Designing an antibody Fv against vesicle-associated membrane protein 7-like

The target is vesicle-associated membrane protein 7-like: MAILFAVVARSCTILAKHAWCGGNFLEVTEQILAKIPSENNKLTYSHGSYLFHYICHDRIIYLCITDDDFERSRAFSFLGEVKKRFQTTYGSRAQTALPYAMKSEFPSTLMAQM

The starting Fv, numbered sequentially along each chain: VH: QVQLVQSGAEVKKPGSSVKVSCKASGGIFQLFRPSWVRQAPGQGLEWMGWIDLLAGKTNYAQKFQGRVIITADESSNTAYMELNSLKSEDTAVYYCAKKQLKQPLSEGDERHELNFIWGQGTMVTVSS VL: DIVLTQTPLSLPVSLGDQASISCRSSQSLLDSNGSNNLHWYLQKPGQSPKLLIYKASNRPSGVPDRFSGSGSGTDFTLKISRVEAEDLGVYFCSQERPRYPWTFGAGTKLELK

The two are predicted to dock like this:
Amino acid sequence: MAILFAVVARSCTILAKHAWCGGNFLEVTEQILAKIPSENNKLTYSHGSYLFHYICHDRIIYLCITDDDFERSRAFSFLGEVKKRFQTTYGSRAQTALPYAMKSEFPSTLMAQM
Amino acid sequence: QVQLVQSGAEVKKPGSSVKVSCKASGGIFQLFRPSWVRQAPGQGLEWMGWIDLLAGKTNYAQKFQGRVIITADESSNTAYMELNSLKSEDTAVYYCAKKQLKQPLSEGDERHELNFIWGQGTMVTVSS
Amino acid sequence: DIVLTQTPLSLPVSLGDQASISCRSSQSLLDSNGSNNLHWYLQKPGQSPKLLIYKASNRPSGVPDRFSGSGSGTDFTLKISRVEAEDLGVYFCSQERPRYPWTFGAGTKLELK
């Protein structure tokens, strides 16, 4: 069981991403982001053989893709940590950042969540 | 309504190869981890391997390692299983199958209904 | 690989009988979420396997309530409360986990006496 991919986005604009596997996650992620409402919430969706967990806060989406046997609480703990570090580093700049402007937000210490 | 449709029956000689196709309709193809499973006449089910399109990885059963190649073509939503160096004991029905999760009806409900979608099967006969 | 051992391999019944099939796993199938990754299928002649029970005890929509599954860890049971003609065929247990090999029991043929 593993986290496969994570992204931070503003609506459909990807601000940062990281993949723990060698696949191409971008096209799928863009399709999923387009379906996420802009209101603050957190949810887990199932799609195909995978789970998609996200936190939306102030129009910023923190999303990860996991296997279906990955614990929901661990997924949200990971996303909460990503959100905390992202907000501390960028604050309001995330609201105006260009695509991929923040691509170094997933340091190696967060990769240990795999 | 995900469906898996496989290529037609084949008759092969020992030492040759076969490549069976499995076309998926419905859903997002990259999110399907198709498995290949075979069943010799009158026998049980035998898992051969899977391909994880999202992670870009394959996994093969030890018995078939070195003889089986599982691939996919995203442009046609089709998975393939190629079995090389065929022997008479490779005579079987070959299935593609995948796990399908169903979204819960309410937010916060963590119970996911689960199904397995199977292709119709492809008979491969290996005889001289 | 996880080995699944089914008993019996052949189960002759009369219509209306209760039937019980056992599946034993060489390793625990209980995951960290508390789910047992053991599934039951019915395969009729000339057909693909059809899912009857997922995660040990859950019945998918459309499966009659005369089918029930129980067990945890390494020992699992499928029960049919009253066998009907359409229930005849071969029953398989299976285990499946993400990114791991699938494995299957050898099957139990449910047939008329």

All structures here are computed, and every verdict on binding comes from scoring those models rather than from measurement.

What happens when VH F32R and G56A, in CDR-H1 and CDR-H2, are made together? The mutant is expected to be a much weaker binder, so the starting design remains the parent. Phe32 had no stable contact and Gly56 only grazed target Gly23, yet the mutant cannot be placed reliably on the target. The old contacts explain little, and neither mutation can be blamed alone.

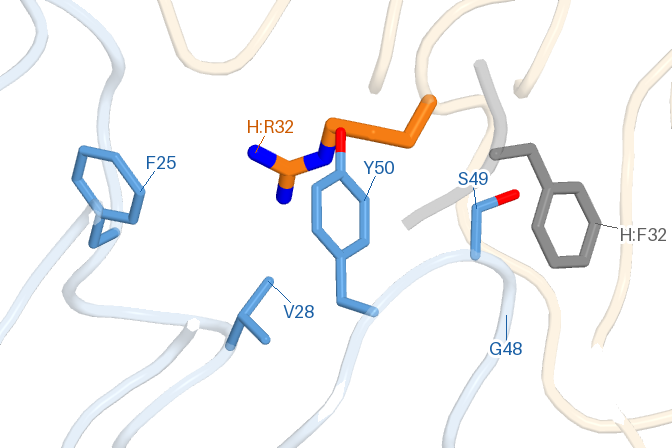
VH F32R overlaid on the parent's pose near target Phe25, Val28 and Tyr50, with the old side chain gray, the new one orange and the target blue. Dashes in these pictures mark polar contacts in a single prediction; the text goes by what most predictions agree on, which may be fewer bonds.

How does VH L101E, in CDR-H3, fare? It is expected to hurt badly and is dropped. Leu101 rested against target Ser46, Ser49, Tyr50 and Asp68, with a backbone hydrogen bond to Gly48. Glutamate yields no dependable binding mode, plausibly because its negative charge is repelled by Asp68.

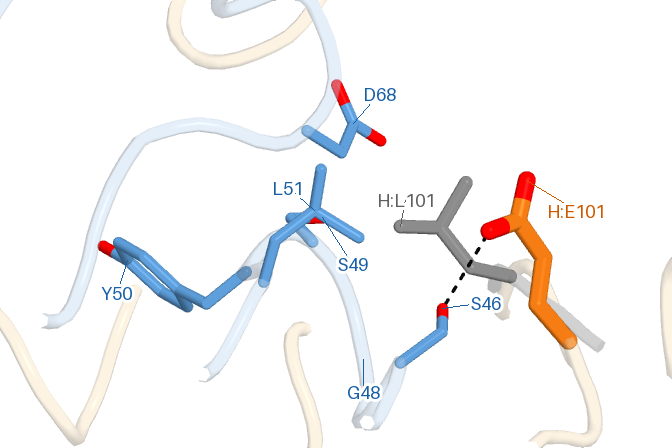
VH L101E with target Ser46, Ser49, Tyr50 and Asp68.

What about the opposite charge, VH L101K? This mutant is expected to be a weaker binder, and the parent stays. Lysine keeps the contact with target Ser46 and forms a salt bridge with Asp68, but loses Gly48, Ser49 and Tyr50. The bridge from VH Arg33 to target Asp67 also goes. The new charge pair apparently does not repay these losses.

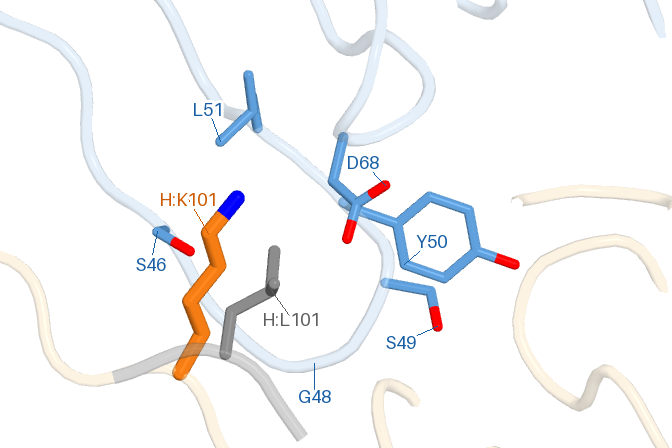
VH L101K with target Ser46, Gly48, Tyr50 and Asp68.

What does VH D52L do in CDR-H2? It is expected to hurt greatly and is discarded. Asp52 made a hydrogen bond to target Tyr50, which a leucine side chain cannot do, and the mutant finds no convincing placement. This polar partner for the tyrosine seems important.

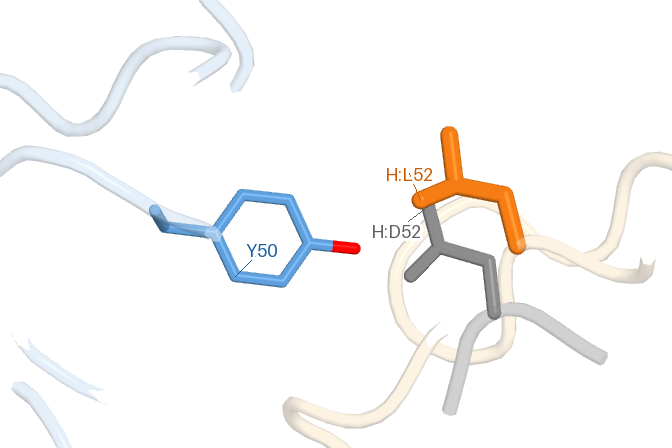
VH D52L with target Tyr50.

Next, what of VH L31N with VL R99D, in CDR-H1 and CDR-L3? A far weaker binder is expected, so neither is kept. VH Leu31 lay against target Val28, His47, Tyr50 and Phe52, while VL Arg99 touched Leu4 and formed a salt bridge with Asp67. The mutant's position is uncertain. A polar group in a largely hydrophobic patch could be responsible, as could an acid facing an acid.

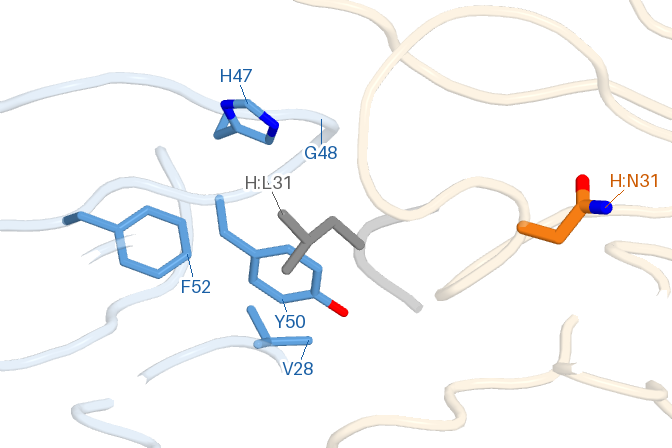
VH L31N overlaid on the parent's pose, with target Val28, His47, Tyr50 and Phe52.

How do VH L54G and A55G affect CDR-H2? Together they are expected to hurt severely, and the parent stands. Leu54 nestled against target Phe25 and Tyr50, while Ala55 touched Cys21 and made a backbone hydrogen bond to Gly23. No reliable complex emerges with the glycines, which remove hydrophobic surface and probably loosen the loop.

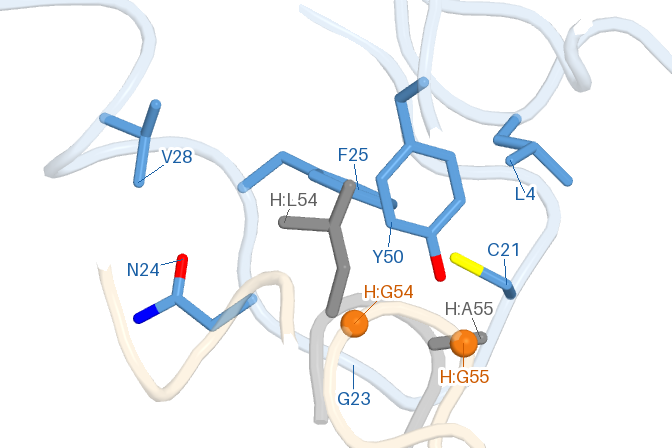
VH L54G and A55G with target Cys21, Gly23, Phe25 and Tyr50.

What follows from VH A55I alone? It is expected to help, and this mutant becomes the parent. Isoleucine gives up alanine's firmer contacts and only brushes target Cys21, Gly22, Gly23, Phe25 and Tyr50. Meanwhile VH Arg33 trades its bridge to target Asp67 for contact with Ser49 and a hydrogen bond to Tyr50, and VH Asp52 settles against that tyrosine. The benefit may come from this reseating, since Ile55's own contacts do not explain it.

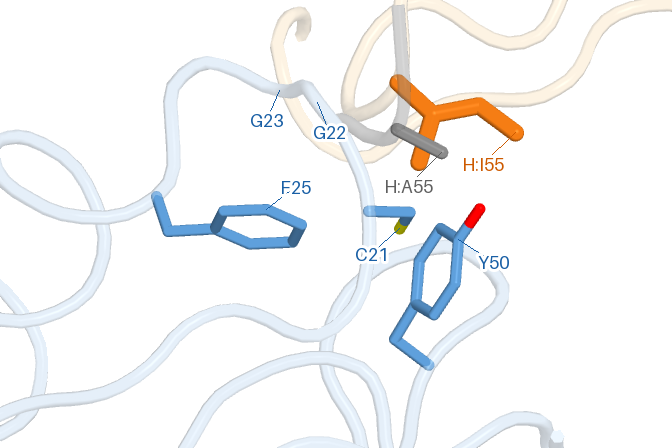
VH A55I with target Cys21, Gly23, Phe25 and Tyr50.

Where do VH L31A and G56R lead? The mutant is expected to be a stronger binder, so both are carried forward. Ala31 keeps target His47 but gives up Val28, Phe52 and a backbone bond to Ser49. Arg56 reaches target Asn24, where glycine had no lasting contact. VH Ile28 also gains target Ile32, and VH Leu54 gains Val28. Neighbors may be compensating for the smaller residue, though the credit cannot be divided between the mutations.

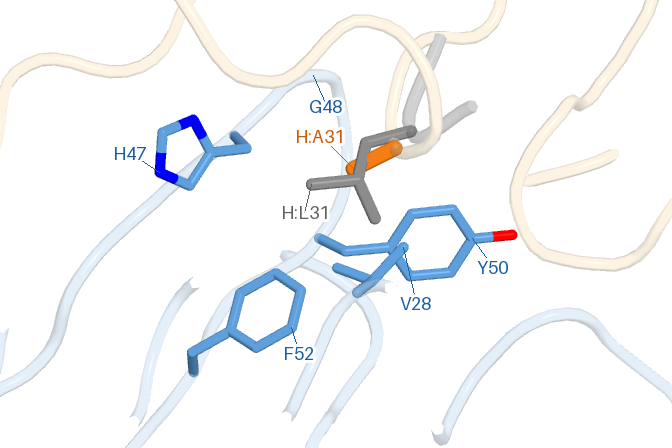
VH L31A with target Val28, His47 and Phe52.

And methionines in CDR-H1, through VH I28M and F32M? The pair is expected to help and joins the parent. Met28 touches the same target residues as isoleucine: Val28, Gln31 and Ile32 on a helix, plus His47. Met32 sits against target Gly48, which phenylalanine only skimmed, and VH Arg33 gains hydrogen bonds to Ser49 and Tyr50. Flexible nonpolar chains may fit this surface more closely, but neither is tested alone.

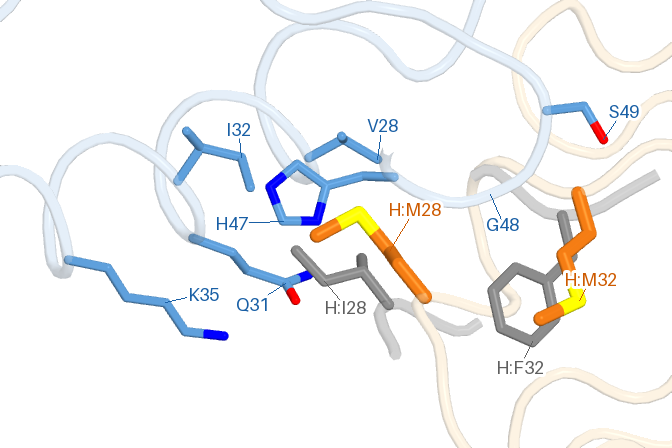
VH I28M and F32M with target Val28, Gln31, Ile32, His47 and Gly48.

What difference does VH L54V make? It is expected to hurt sharply and is set aside. Valine retains leucine's backbone bond to target Asn24 and its contacts with Phe25 and Tyr50, but no longer reaches Val28. VH Arg33 also loses its hydrogen bond to Tyr50. Being hydrophobic is apparently not enough here, and leucine's length or shape seems to matter.

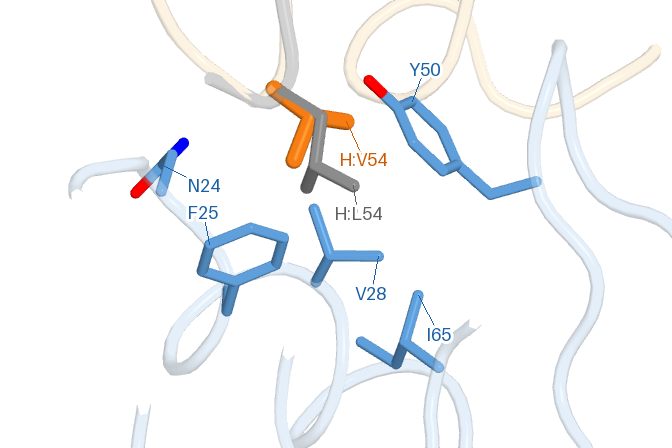
VH L54V with target Asn24, Phe25, Val28 and Tyr50.

How about VH K99D with VL K55E, in CDR-H3 and CDR-L2? This mutant is expected to be a much weaker binder, leaving the parent unchanged. VH Asp99 bonds to the backbone of target Gly48, replacing lysine's salt bridge to Asp68. VL Glu55 loses lysine's faint contact with target Asp69. The Fv shifts, and VH Ala31 and Arg33 let go of target Ser49. The acidic target loop probably disfavors these reversals, though their effects cannot be separated.

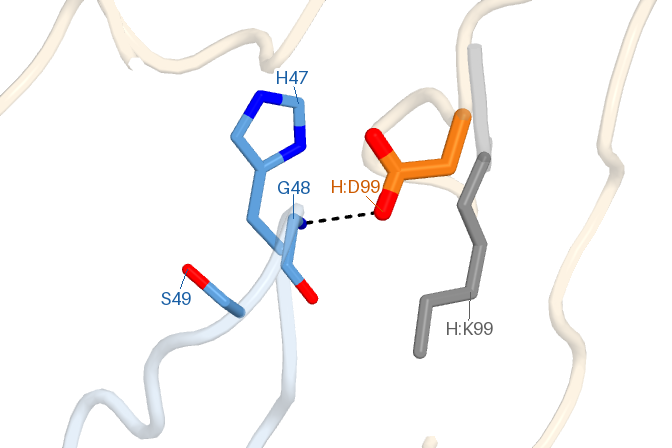
VH K99D with target His47, Gly48 and Ser49, the parent overlaid on the mutant's pose.

What comes of VH L101A and S106N in CDR-H3? They are expected to make little difference and are not adopted. Ala101 exchanges leucine's contacts with target Ser46, Leu51 and Asp68 for a backbone hydrogen bond to Ser46. Asn106 makes a backbone bond to target Arg72, which serine scarcely met, while VH Glu110 loses its bond there. Position 101 may tolerate a small side chain better than a charged one, unless Asn106 is masking a loss.

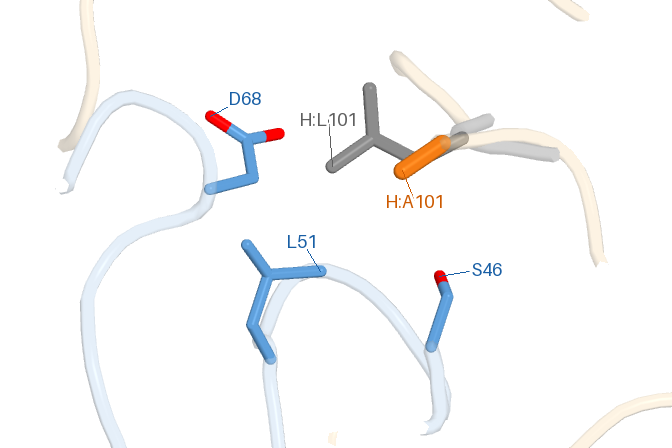
VH L101A with target Ser46, Leu51 and Asp68.

What is the effect of VH R33K with L54T? The combination is expected to hurt considerably and is left behind. Lys33 still touches target Ser49 but lacks arginine's hydrogen bonds to Ser49 and Tyr50. Thr54 keeps target Asn24, Phe25 and Tyr50 but misses Val28, just as valine did. That short side chain could account for the result, so lysine's share is unclear.

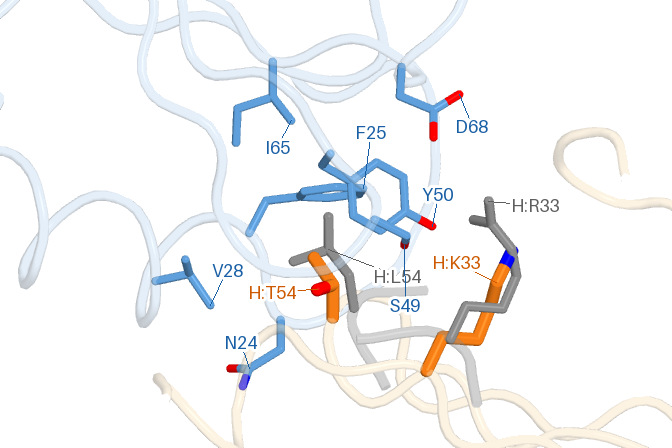
VH L54T and R33K with target Phe25, Val28, Ser49 and Tyr50.

How does VH L114I, in CDR-H3, compare? Binding is expected to stay about the same, and the parent is retained. Neither side chain makes a stable contact with the target, which fits the lack of change.

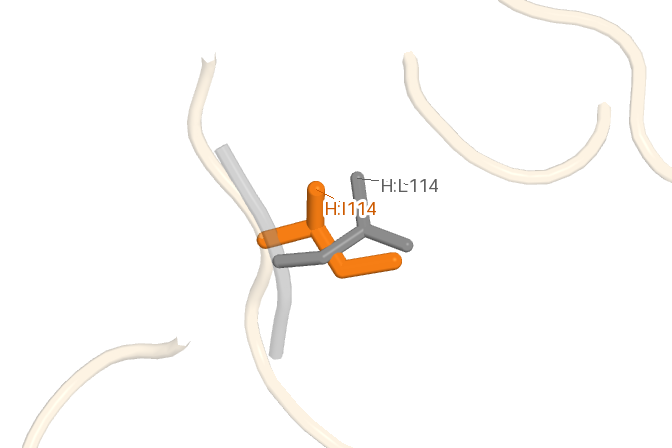
VH L114I, with no target residue near enough to draw.

The best design overall carries VH I28M, L31A, F32M, A55I and G56R, with VL unchanged. It is expected to be a much stronger binder than the starting Fv, and its interface is modelled with confidence.

Its sequence: VH: QVQLVQSGAEVKKPGSSVKVSCKASGGMFQAMRPSWVRQAPGQGLEWMGWIDLLIRKTNYAQKFQGRVIITADESSNTAYMELNSLKSEDTAVYYCAKKQLKQPLSEGDERHELNFIWGQGTMVTVSS VL: DIVLTQTPLSLPVSLGDQASISCRSSQSLLDSNGSNNLHWYLQKPGQSPKLLIYKASNRPSGVPDRFSGSGSGTDFTLKISRVEAEDLGVYFCSQERPRYPWTFGAGTKLELK

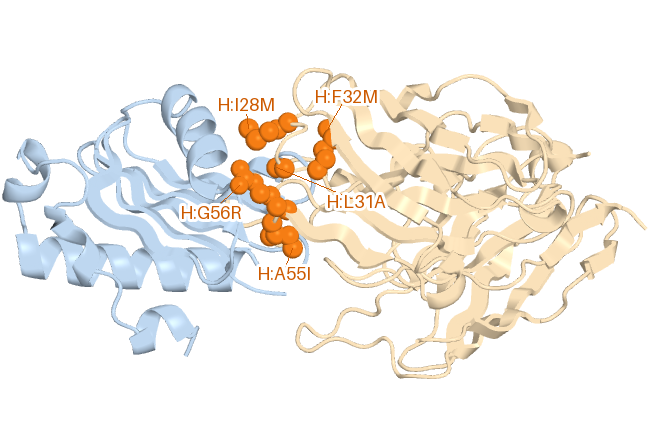
The final complex, with the target pale blue, the binder pale orange and side chains that differ from the start as orange spheres.

What, then, does this target want? The predictions favor nonpolar contact along its helix, with VH Leu54 spanning target Phe25, Val28 and Tyr50, and VH Met28 covering Val28, Gln31 and Ile32. Around the target's turn at Gly48 and Ser49, they favor Met32 and hydrogen bonds from Arg33 and the backbone of Ala31, all on VH. Target Tyr50 is best served by polar partners, VH Asp52 and Arg33. Isoleucine is preferred to alanine at VH 55, and Arg56 reaches target Asn24, though its support, like that for Met28, Ala31 and Met32, comes only from paired mutations.

At the acidic loop, the predictions favor keeping VH Lys99 opposite target Asp68 and VL Arg99 opposite Asp67, with an uncharged residue at VH 101. They argue against adding acids near that loop, putting either charge at VH 101, making VH 52 hydrophobic or shortening VH Leu54.